Researcher: The target is a BadM/Rrf2 family transcriptional regulator from Marininema.

Target sequence: MRIKSSMEQAVYTLLLLARLPGHTSLTAEAISERMGTSPSYFKKGMRQLVQAGLVRSSTGIRGGFSLSRPPSAITLLDIFLAVEGHGSLYQDGGVHDRVLHSDSSTRCILSTVMYRAESAWKQELAKETLSSMLEELQHKYPSDCLKTMDEWIHLQIERVE

Starting binder: MSISKKELNEALSTLATQISNRIDYLEETRDKYSKDKKADAVLKRIITILEEFFYAVNELRRQ

Predicted starting complex, target first:
């Protein structure tokens, strides 16, 4: 199993949006530039976050994005499902039936184990929120990480005024 | 007969997905024919319109 860079970009995008002062927003262009990613690839990820109800799009001059829910109400599982979808990571290829010469009425042993493992893994993601991640960043990287992020945000907001 | 809020949200969600898929298709087309500046400008303009439509549809889902 491999978590894609789209998950990483979504998490850090949401962390940036979580630091916004009230009634402000960031443009896709500003965020994609900060992350060093192509605008079109970044915009695809942003559409996934908006459709999942994690991000809202604002109207007005240039437009922009902000969180649709408080950081305490957004879990890492929410983010994962938004960018990776709700499909199971394991899909039965029919090899079980061919090797054992069984009809399809017998549930695949491997599928049962893989579904259980996926459930446990998703339960761990559901325990983490944007709030808990921000708290961890503040404790583990005291002033420099969040201060740098907030300073960059302030510069972006001043450019839009 | 009236539509339930759940049924309306599902219809709008389906529409948003269809719009997003069309945007992705047009972005692929832009990449494939990036040297054709006239086509690129047209595709970029259509993508912008579709993006605005996508966000408008999702804002309606929030209401």
């Amino acid at each position: 199993m491999r978590i894609k860079s789209s998950m990483e970009q979504a998490v850090y995008t949401l962390l940036l949006l979580a630091r916004l002062p009230g009634h402000t927003s960031l443009t896709a262009e500003a965020i994609s530039e900060r992350m060093g990613t192509s605008p079109s690839y970044f915009k695809k990820g942003m559409r996934q976050l908006v459709q999942a109800g994690l991000v809202r799009s604002s109207t007005g001059i240039r437009g922009g994005f902000s969180l649709s829910r408080p950081p305490s109400a957004i879990t890492l599982l929410d983010i994962f499902l938004a960018v990776e979808g709700h499909g199971s990571l394991y899909q039965d290829g029919g090899v079980h039936d061919r090797v054992l010469h069984s009809d399809s009425s017998t549930r695949c042993i491997l599928s049962t184990v893989m579904y259980r493992a996926e459930s446990a893994w998703k339960q761990e993601l559901a325990k983490e929120t944007l709030s808990s991640m921000l708290e961890e960043l503040q404790h583990k990287y005291p002033s420099d990480c969040l201060k740098t992020m907030d300073e960059w945000i302030h510069l972006q907001i001043e450019r839009v005024e | 007969m009236s539509i339930s809020k759940k049924e309306l949200n599902e219809a709008l969600s389906t529409l948003a997905t269809q719009i997003s898929n069309r945007i992705d298709y047009l972005e692929e087309t832009r990449d494939k024919y990036s040297k054709d500046k006239k086509a690129d400008a047209v595709l970029k303009r259509i993508i912008t319109i579709l993006e605005e439509f996508f966000y408008a549809v999702n804002e309606l889902r929030r209401q």

Modeller: All structures and effects here are a model's predictions, not measurements, and real binding may differ.

Researcher: The first mutant carries S13I, D24I, E51G and R61K. In the binder's first helix, S13 hydrogen-bonds through backbone to target Q51, and D24 forms salt bridges with target K44 and R47. In the second, E51 grazes target K43 and R47, and R61 bonds to target Q51's backbone.

Modeller: Predicted affinity falls sharply, and no reliable pose emerges. Removing two acids beside a basic patch is a plausible cause. The starting design remains the baseline.

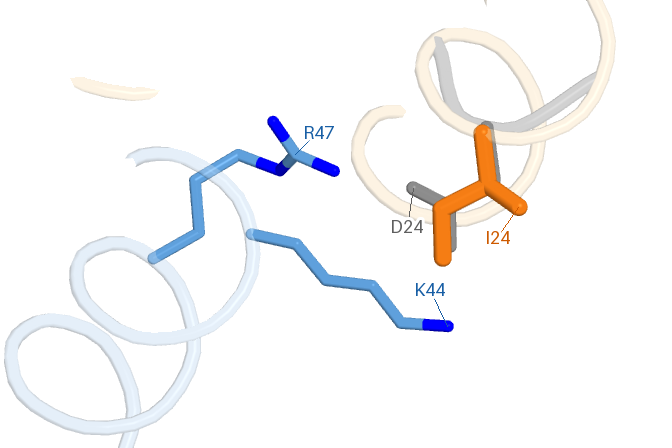
D24I overlaid on the baseline pose near target K44 and R47, with the old side chain gray, the new orange and target residues blue. Only one of the repeated predictions is pictured each time, with dashes for its possible hydrogen bonds; some don't hold up in repeat predictions, and the text doesn't count them.

Researcher: What about E51D with E59Y? Binder E51 only brushes the target, while E59 pairs with target R56.

Modeller: This is a poorer predicted binder. D51 gains a salt bridge to target R47 and Y59 rests on target G60, but binder positions 59 and 62 both lose target R56. The gains apparently don't compensate.

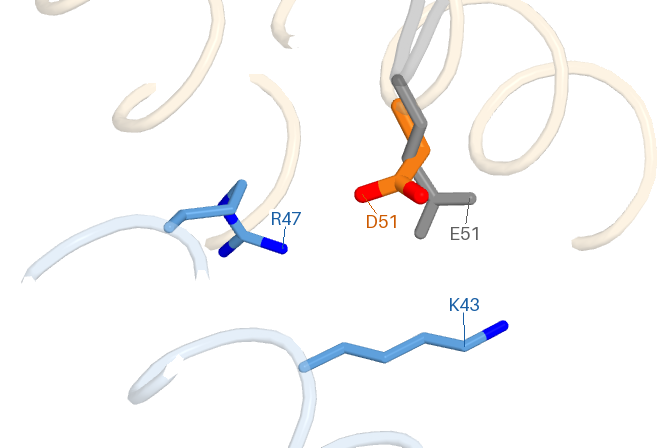
E51D with target K43 and R47.

Researcher: And S13N with A41S? Binder S13 has its backbone bond to target Q51; A41, in the second helix, has no lasting contact.

Modeller: The pair is predicted to stabilize the complex and becomes the baseline. N13 adds a side-chain hydrogen bond to target Q51, binder E27 settles against target S40, and S41 stays uninvolved. The amide's longer reach may help, though neither swap appears alone.

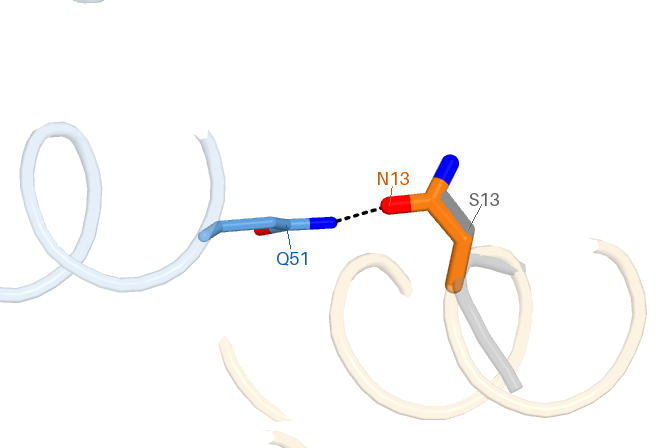
S13N with target Q51.

Researcher: Take A16H, D24Q, E52K and R61Q. Binder A16 skims target Q51, D24 holds target K44 and R47, E52 pairs with target R62, and R61 bonds to target Q51's backbone.

Modeller: Predicted affinity drops steeply, leaving no trustworthy pose. Neutralizing D24 and reversing E52's charge probably costs their salt bridges.

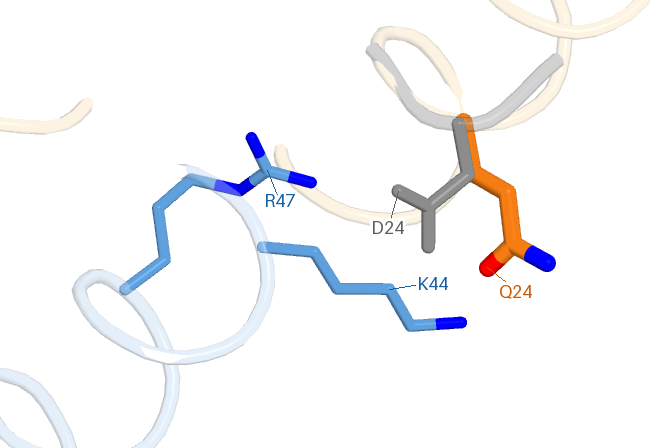
D24Q overlaid on the baseline pose near target K44 and R47.

Researcher: How do A16S and R62K fare? Binder A16 lies at the edge of target Q51, and R62 leans on target R56 despite their like charges.

Modeller: They are predicted to destabilize the complex. S16 hydrogen-bonds to target Q51, but binder F54 loses that residue and K62 finds no steady partner. The new bond may not repay the lost packing.

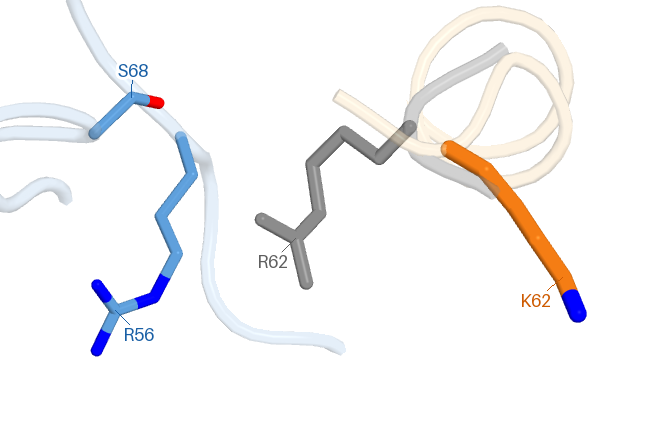
R62K with target R56 and S68.

Researcher: Consider N13Q, A16V, E59L and R62Q. Binder N13 hydrogen-bonds to target Q51, which A16 grazes. E59 now only brushes target R56 and S57, and R62 rests against R56.

Modeller: That makes a much poorer predicted binder. V16 presses against target Q51, but Q13 loses its bonds there and binder F54 loses contact with it too. L59 and Q62 hardly reach the target. Disturbed contacts around Q51 may contribute.

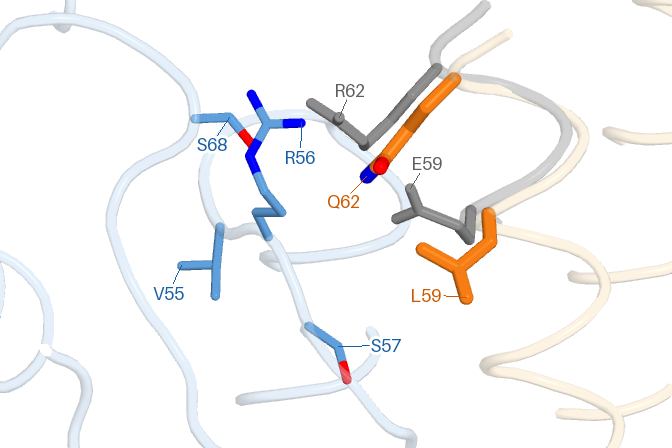
R62Q and E59L with target V55, R56, S57 and S68.

Researcher: What of E27P and Y55I? Binder E27 touches target S40, and Y55 covers target V50, S57, G60, I61 and F65.

Modeller: Predicted affinity plunges, and the binder cannot be placed with confidence. Proline may disrupt the first helix, and isoleucine probably cannot span the surface tyrosine covers.

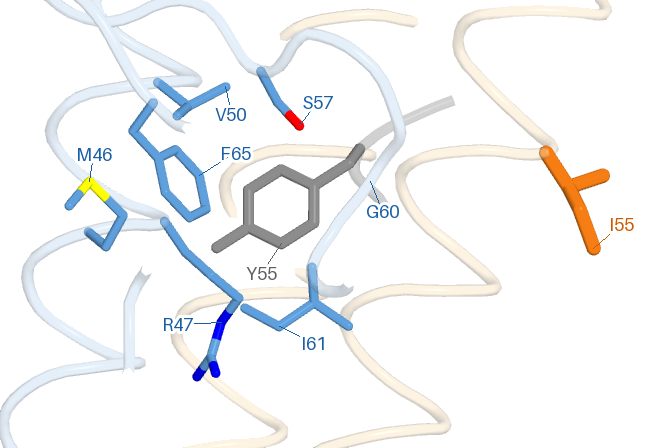
Y55I overlaid on the baseline pose near target M46, R47, V50, S57, G60, I61 and F65.

Researcher: Next come N13S and N58F. Binder N13 bonds to target Q51, and N58, in the second helix, lies against target V50.

Modeller: These are predicted to destabilize the complex greatly. S13 keeps only the backbone bond, F58 contacts target V50 and Q51, and binder E51 pairs with target R47. However, binder F54 and R61 both lose target Q51, so the rigid ring may crowd its neighbours.

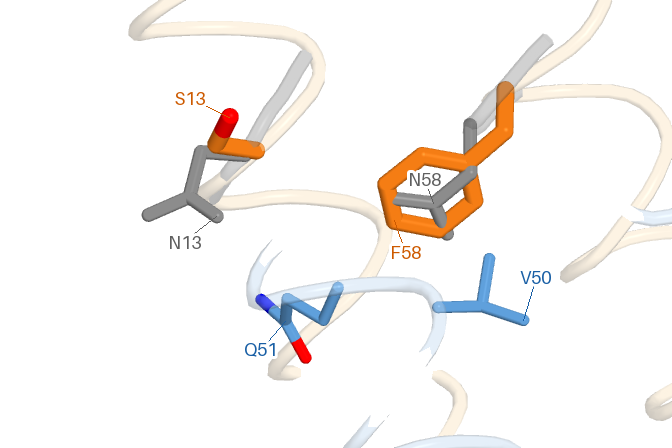
N58F and N13S with target V50 and Q51.

Researcher: And A16E, E52D, Y55K and R61Q? Binder A16 and R61 meet target Q51, E52 pairs with target R62, and Y55 spreads across target V50, F65 and nearby residues.

Modeller: The mutant is a far poorer predicted binder, with no dependable pose. Lysine likely suits that largely nonpolar patch badly, although the other swaps could share the blame.

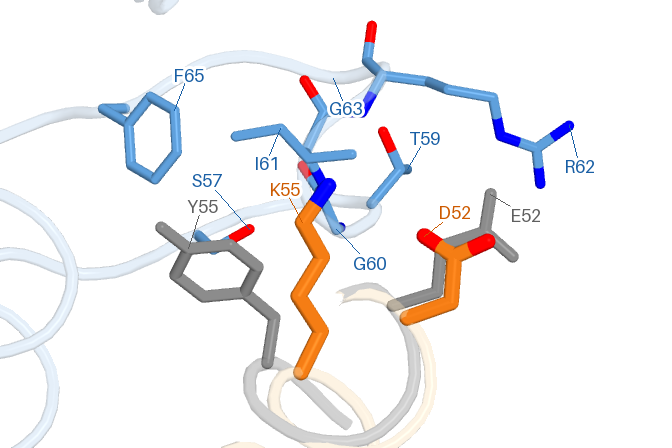
Y55K and E52D overlaid on the baseline pose near target S57, T59, G60, I61, R62, G63 and F65.

Researcher: Suppose we make D24E and E52W. Binder D24 forms salt bridges with target K44 and R47, and E52 with target R62.

Modeller: Predicted affinity falls a long way, and the pose is uncertain. Position 24 stays acidic, so either its length matters, or a bulky, uncharged residue at 52 is unwelcome, or both.

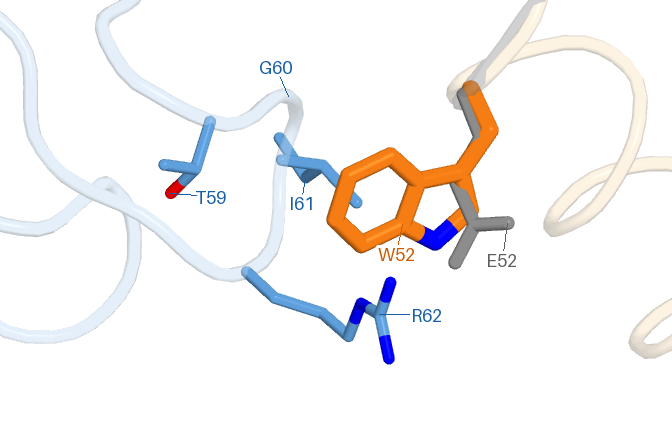
E52W overlaid on the baseline pose near target T59, G60, I61 and R62.

Researcher: What do D24Q and E52K do by themselves, replacing those same salt-bridging acids?

Modeller: They are predicted to destabilize the complex severely, again without a credible pose. This pair therefore suffices, without A16H or R61Q. Making the binder more positive opposite lysine and arginines is the likely problem.

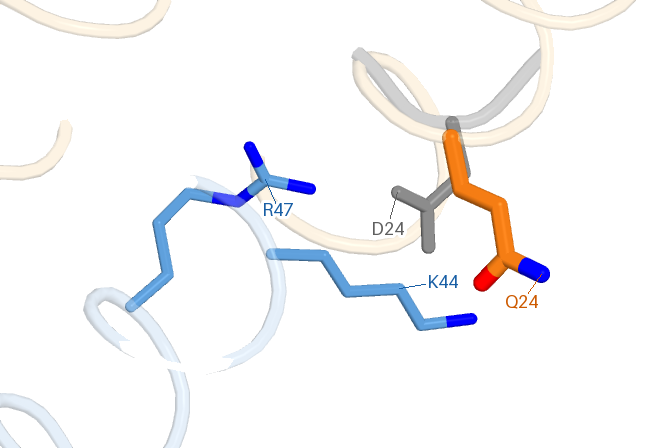
D24Q overlaid on the baseline pose near target K44 and R47.

Researcher: How about T48D with N58M? Both sit in the binder's second helix, where T48 has no steady partner and N58 touches target V50.

Modeller: Predicted affinity rises, and this becomes the baseline. M58 lies against target V50 and Q51, binder R61 adds a bond to V50's backbone and packing against Q51, and binder E51 pairs with target R47. Binder N13 loses its side-chain bond, and F54 loses V50 and Q51. Flexible methionine may fit where phenylalanine crowds, though D48, without lasting contact, could help through its charge.

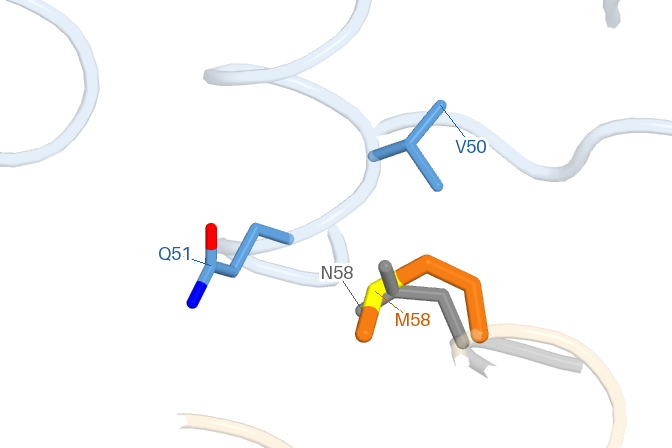
N58M with target V50 and Q51.

Researcher: Now T17E, S20N, Y55D and R62N. Binder T17 and S20 hydrogen-bond to target Q51 and R47 respectively, Y55 covers target R47, V50, S57 and F65, and R62 touches target R56.

Modeller: The result is a much poorer predicted binder. N20 bonds to target R47 and Q51, and D55 to target S57 while touching T59, but E17 loses its bond and N62 disengages. These polar gains probably cannot replace tyrosine's broad packing.

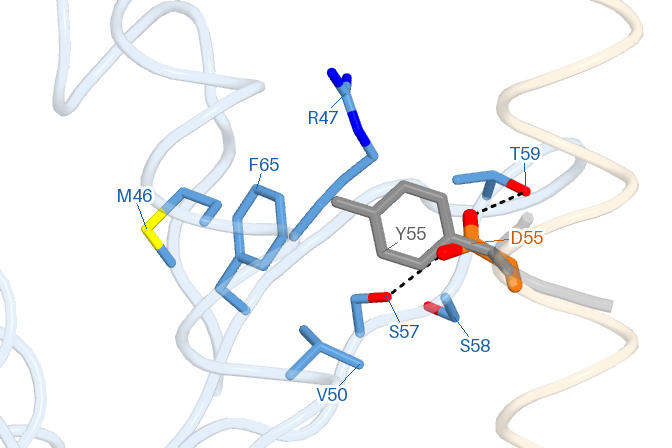
Y55D with target M46, R47, V50, S57, S58, T59 and F65.

Researcher: What happens with E51K and R61K? Binder E51 pairs with target R47, and R61 bonds to the backbone of target V50 and Q51.

Modeller: Predicted affinity collapses, with no convincing pose. K51 would probably repel target R47, and lysine at 61 lacks arginine's forked array of hydrogen-bond donors.

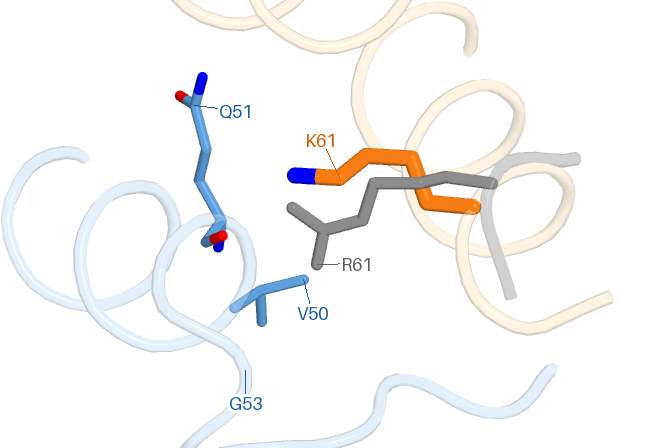
R61K overlaid on the baseline pose near target V50, Q51 and G53.

Researcher: Take S20D, I23A, F54Y and R61E. Binder S20 bonds to target R47, I23 and F54 lie against it, and R61 grips the target backbone.

Modeller: Together they are predicted to destabilize the complex heavily, and placement is unreliable. Alanine would strip packing from target R47, and glutamate cannot donate hydrogen bonds to backbone carbonyls; either might outweigh an added acid.

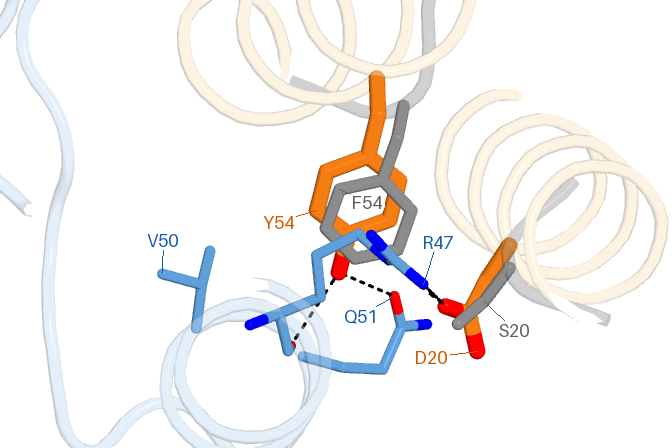
F54Y and S20D with target R47, V50 and Q51.

Researcher: And I23K with D24S? Binder I23 rests against target R47, while D24 pairs with it and target K44.

Modeller: Predicted affinity is far lower. K23 still touches target R47 but brings a like charge, and S24 scarcely reaches either partner. Attraction seems to give way to repulsion.

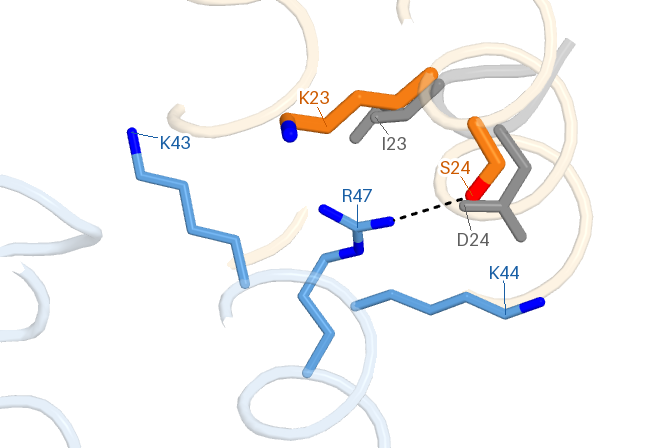
D24S and I23K with target K43, K44 and R47.

Researcher: Consider A16K, D24H, E51F and R61K. Binder A16 skims target Q51, D24 and E51 both pair with target R47, and R61 bonds to the target backbone.

Modeller: This is a far poorer predicted binder, and no pose is well supported. Target R47 loses both acidic partners, which plausibly contributes.

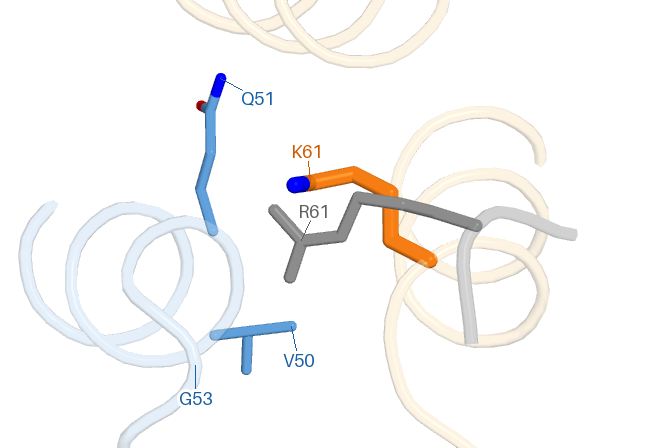
R61K overlaid on the baseline pose near target V50, Q51 and G53.

Researcher: What about I3E, S4A, E59R and R62D? Binder I3 and S4, near the N-terminus, have no steady contacts, nor does E59 now. R62 touches target R56.

Modeller: These are predicted to stabilize the complex, giving a new baseline. R59 hydrogen-bonds to target S57 and lies against T59, and binder F54 regains target V50. E3, A4 and D62 make no lasting contact. R59's reach may help, as may removing a positive charge near target R56, though other mutants lacking binder R62 fare poorly.

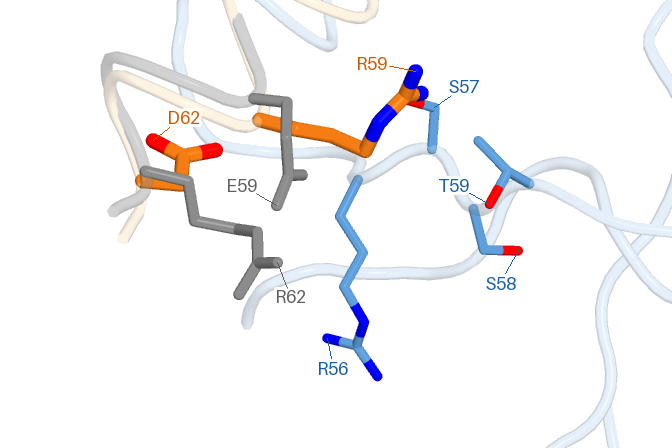
E59R and R62D with target R56, S57, S58 and T59.

Researcher: And S20W with R61S? Binder S20 bonds to target R47, and R61 to the backbone of target V50 and Q51.

Modeller: Predicted affinity falls sharply. W20 lies against target Q48 and Q51, but S61 disengages, binder N13 loses its backbone bond, and binder D24 loses target K44. The large ring may push the first helix away.

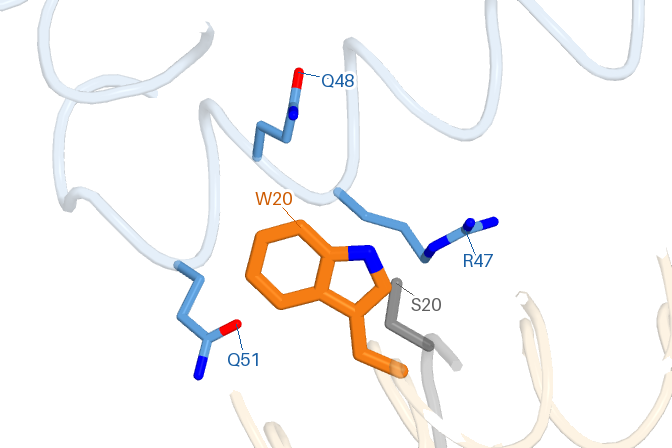
S20W with target R47, Q48 and Q51.

Researcher: Which design is best overall?

Modeller: The baseline carrying I3E, S4A, S13N, A41S, T48D, N58M, E59R and R62D. It is a far better predicted binder than the start, with a confidently modelled interface.

Final binder: MSEAKKELNEALNTLATQISNRIDYLEETRDKYSKDKKADSVLKRIIDILEEFFYAVMRLRDQ

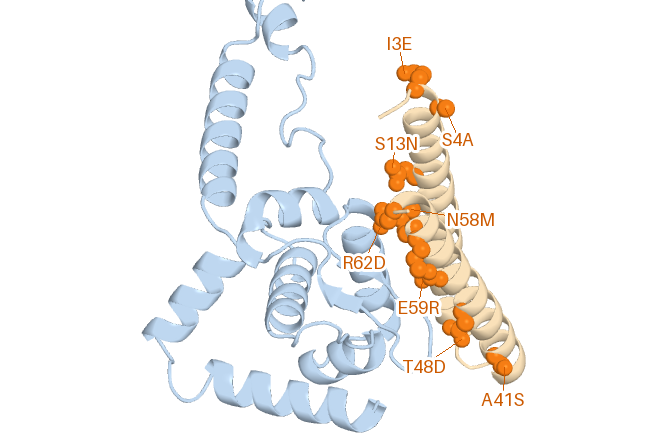
The final complex, with the target pale blue, the binder pale orange and side chains differing from the start as orange spheres.

Researcher: What does this target want from a binder?

Modeller: The predictions favor acids at binder positions 24 and 51 facing the basic helix bearing target K43, K44 and R47, with small, polar S20 and hydrophobic I23 and F54 around R47. They favor aromatic Y55 over target V50 and F65, and flexible M58 against V50 and Q51. Binder N13 and T17 supply hydrogen bonds to target Q51, R61 to the backbone of V50 and Q51, and R59 to S57.

Because swaps come in groups, individual preferences are inferences. Still, the predictions argue against removing those acids, placing lysine near the basic patch, replacing Y55 or R61, and putting bulky rings at 20 or 58.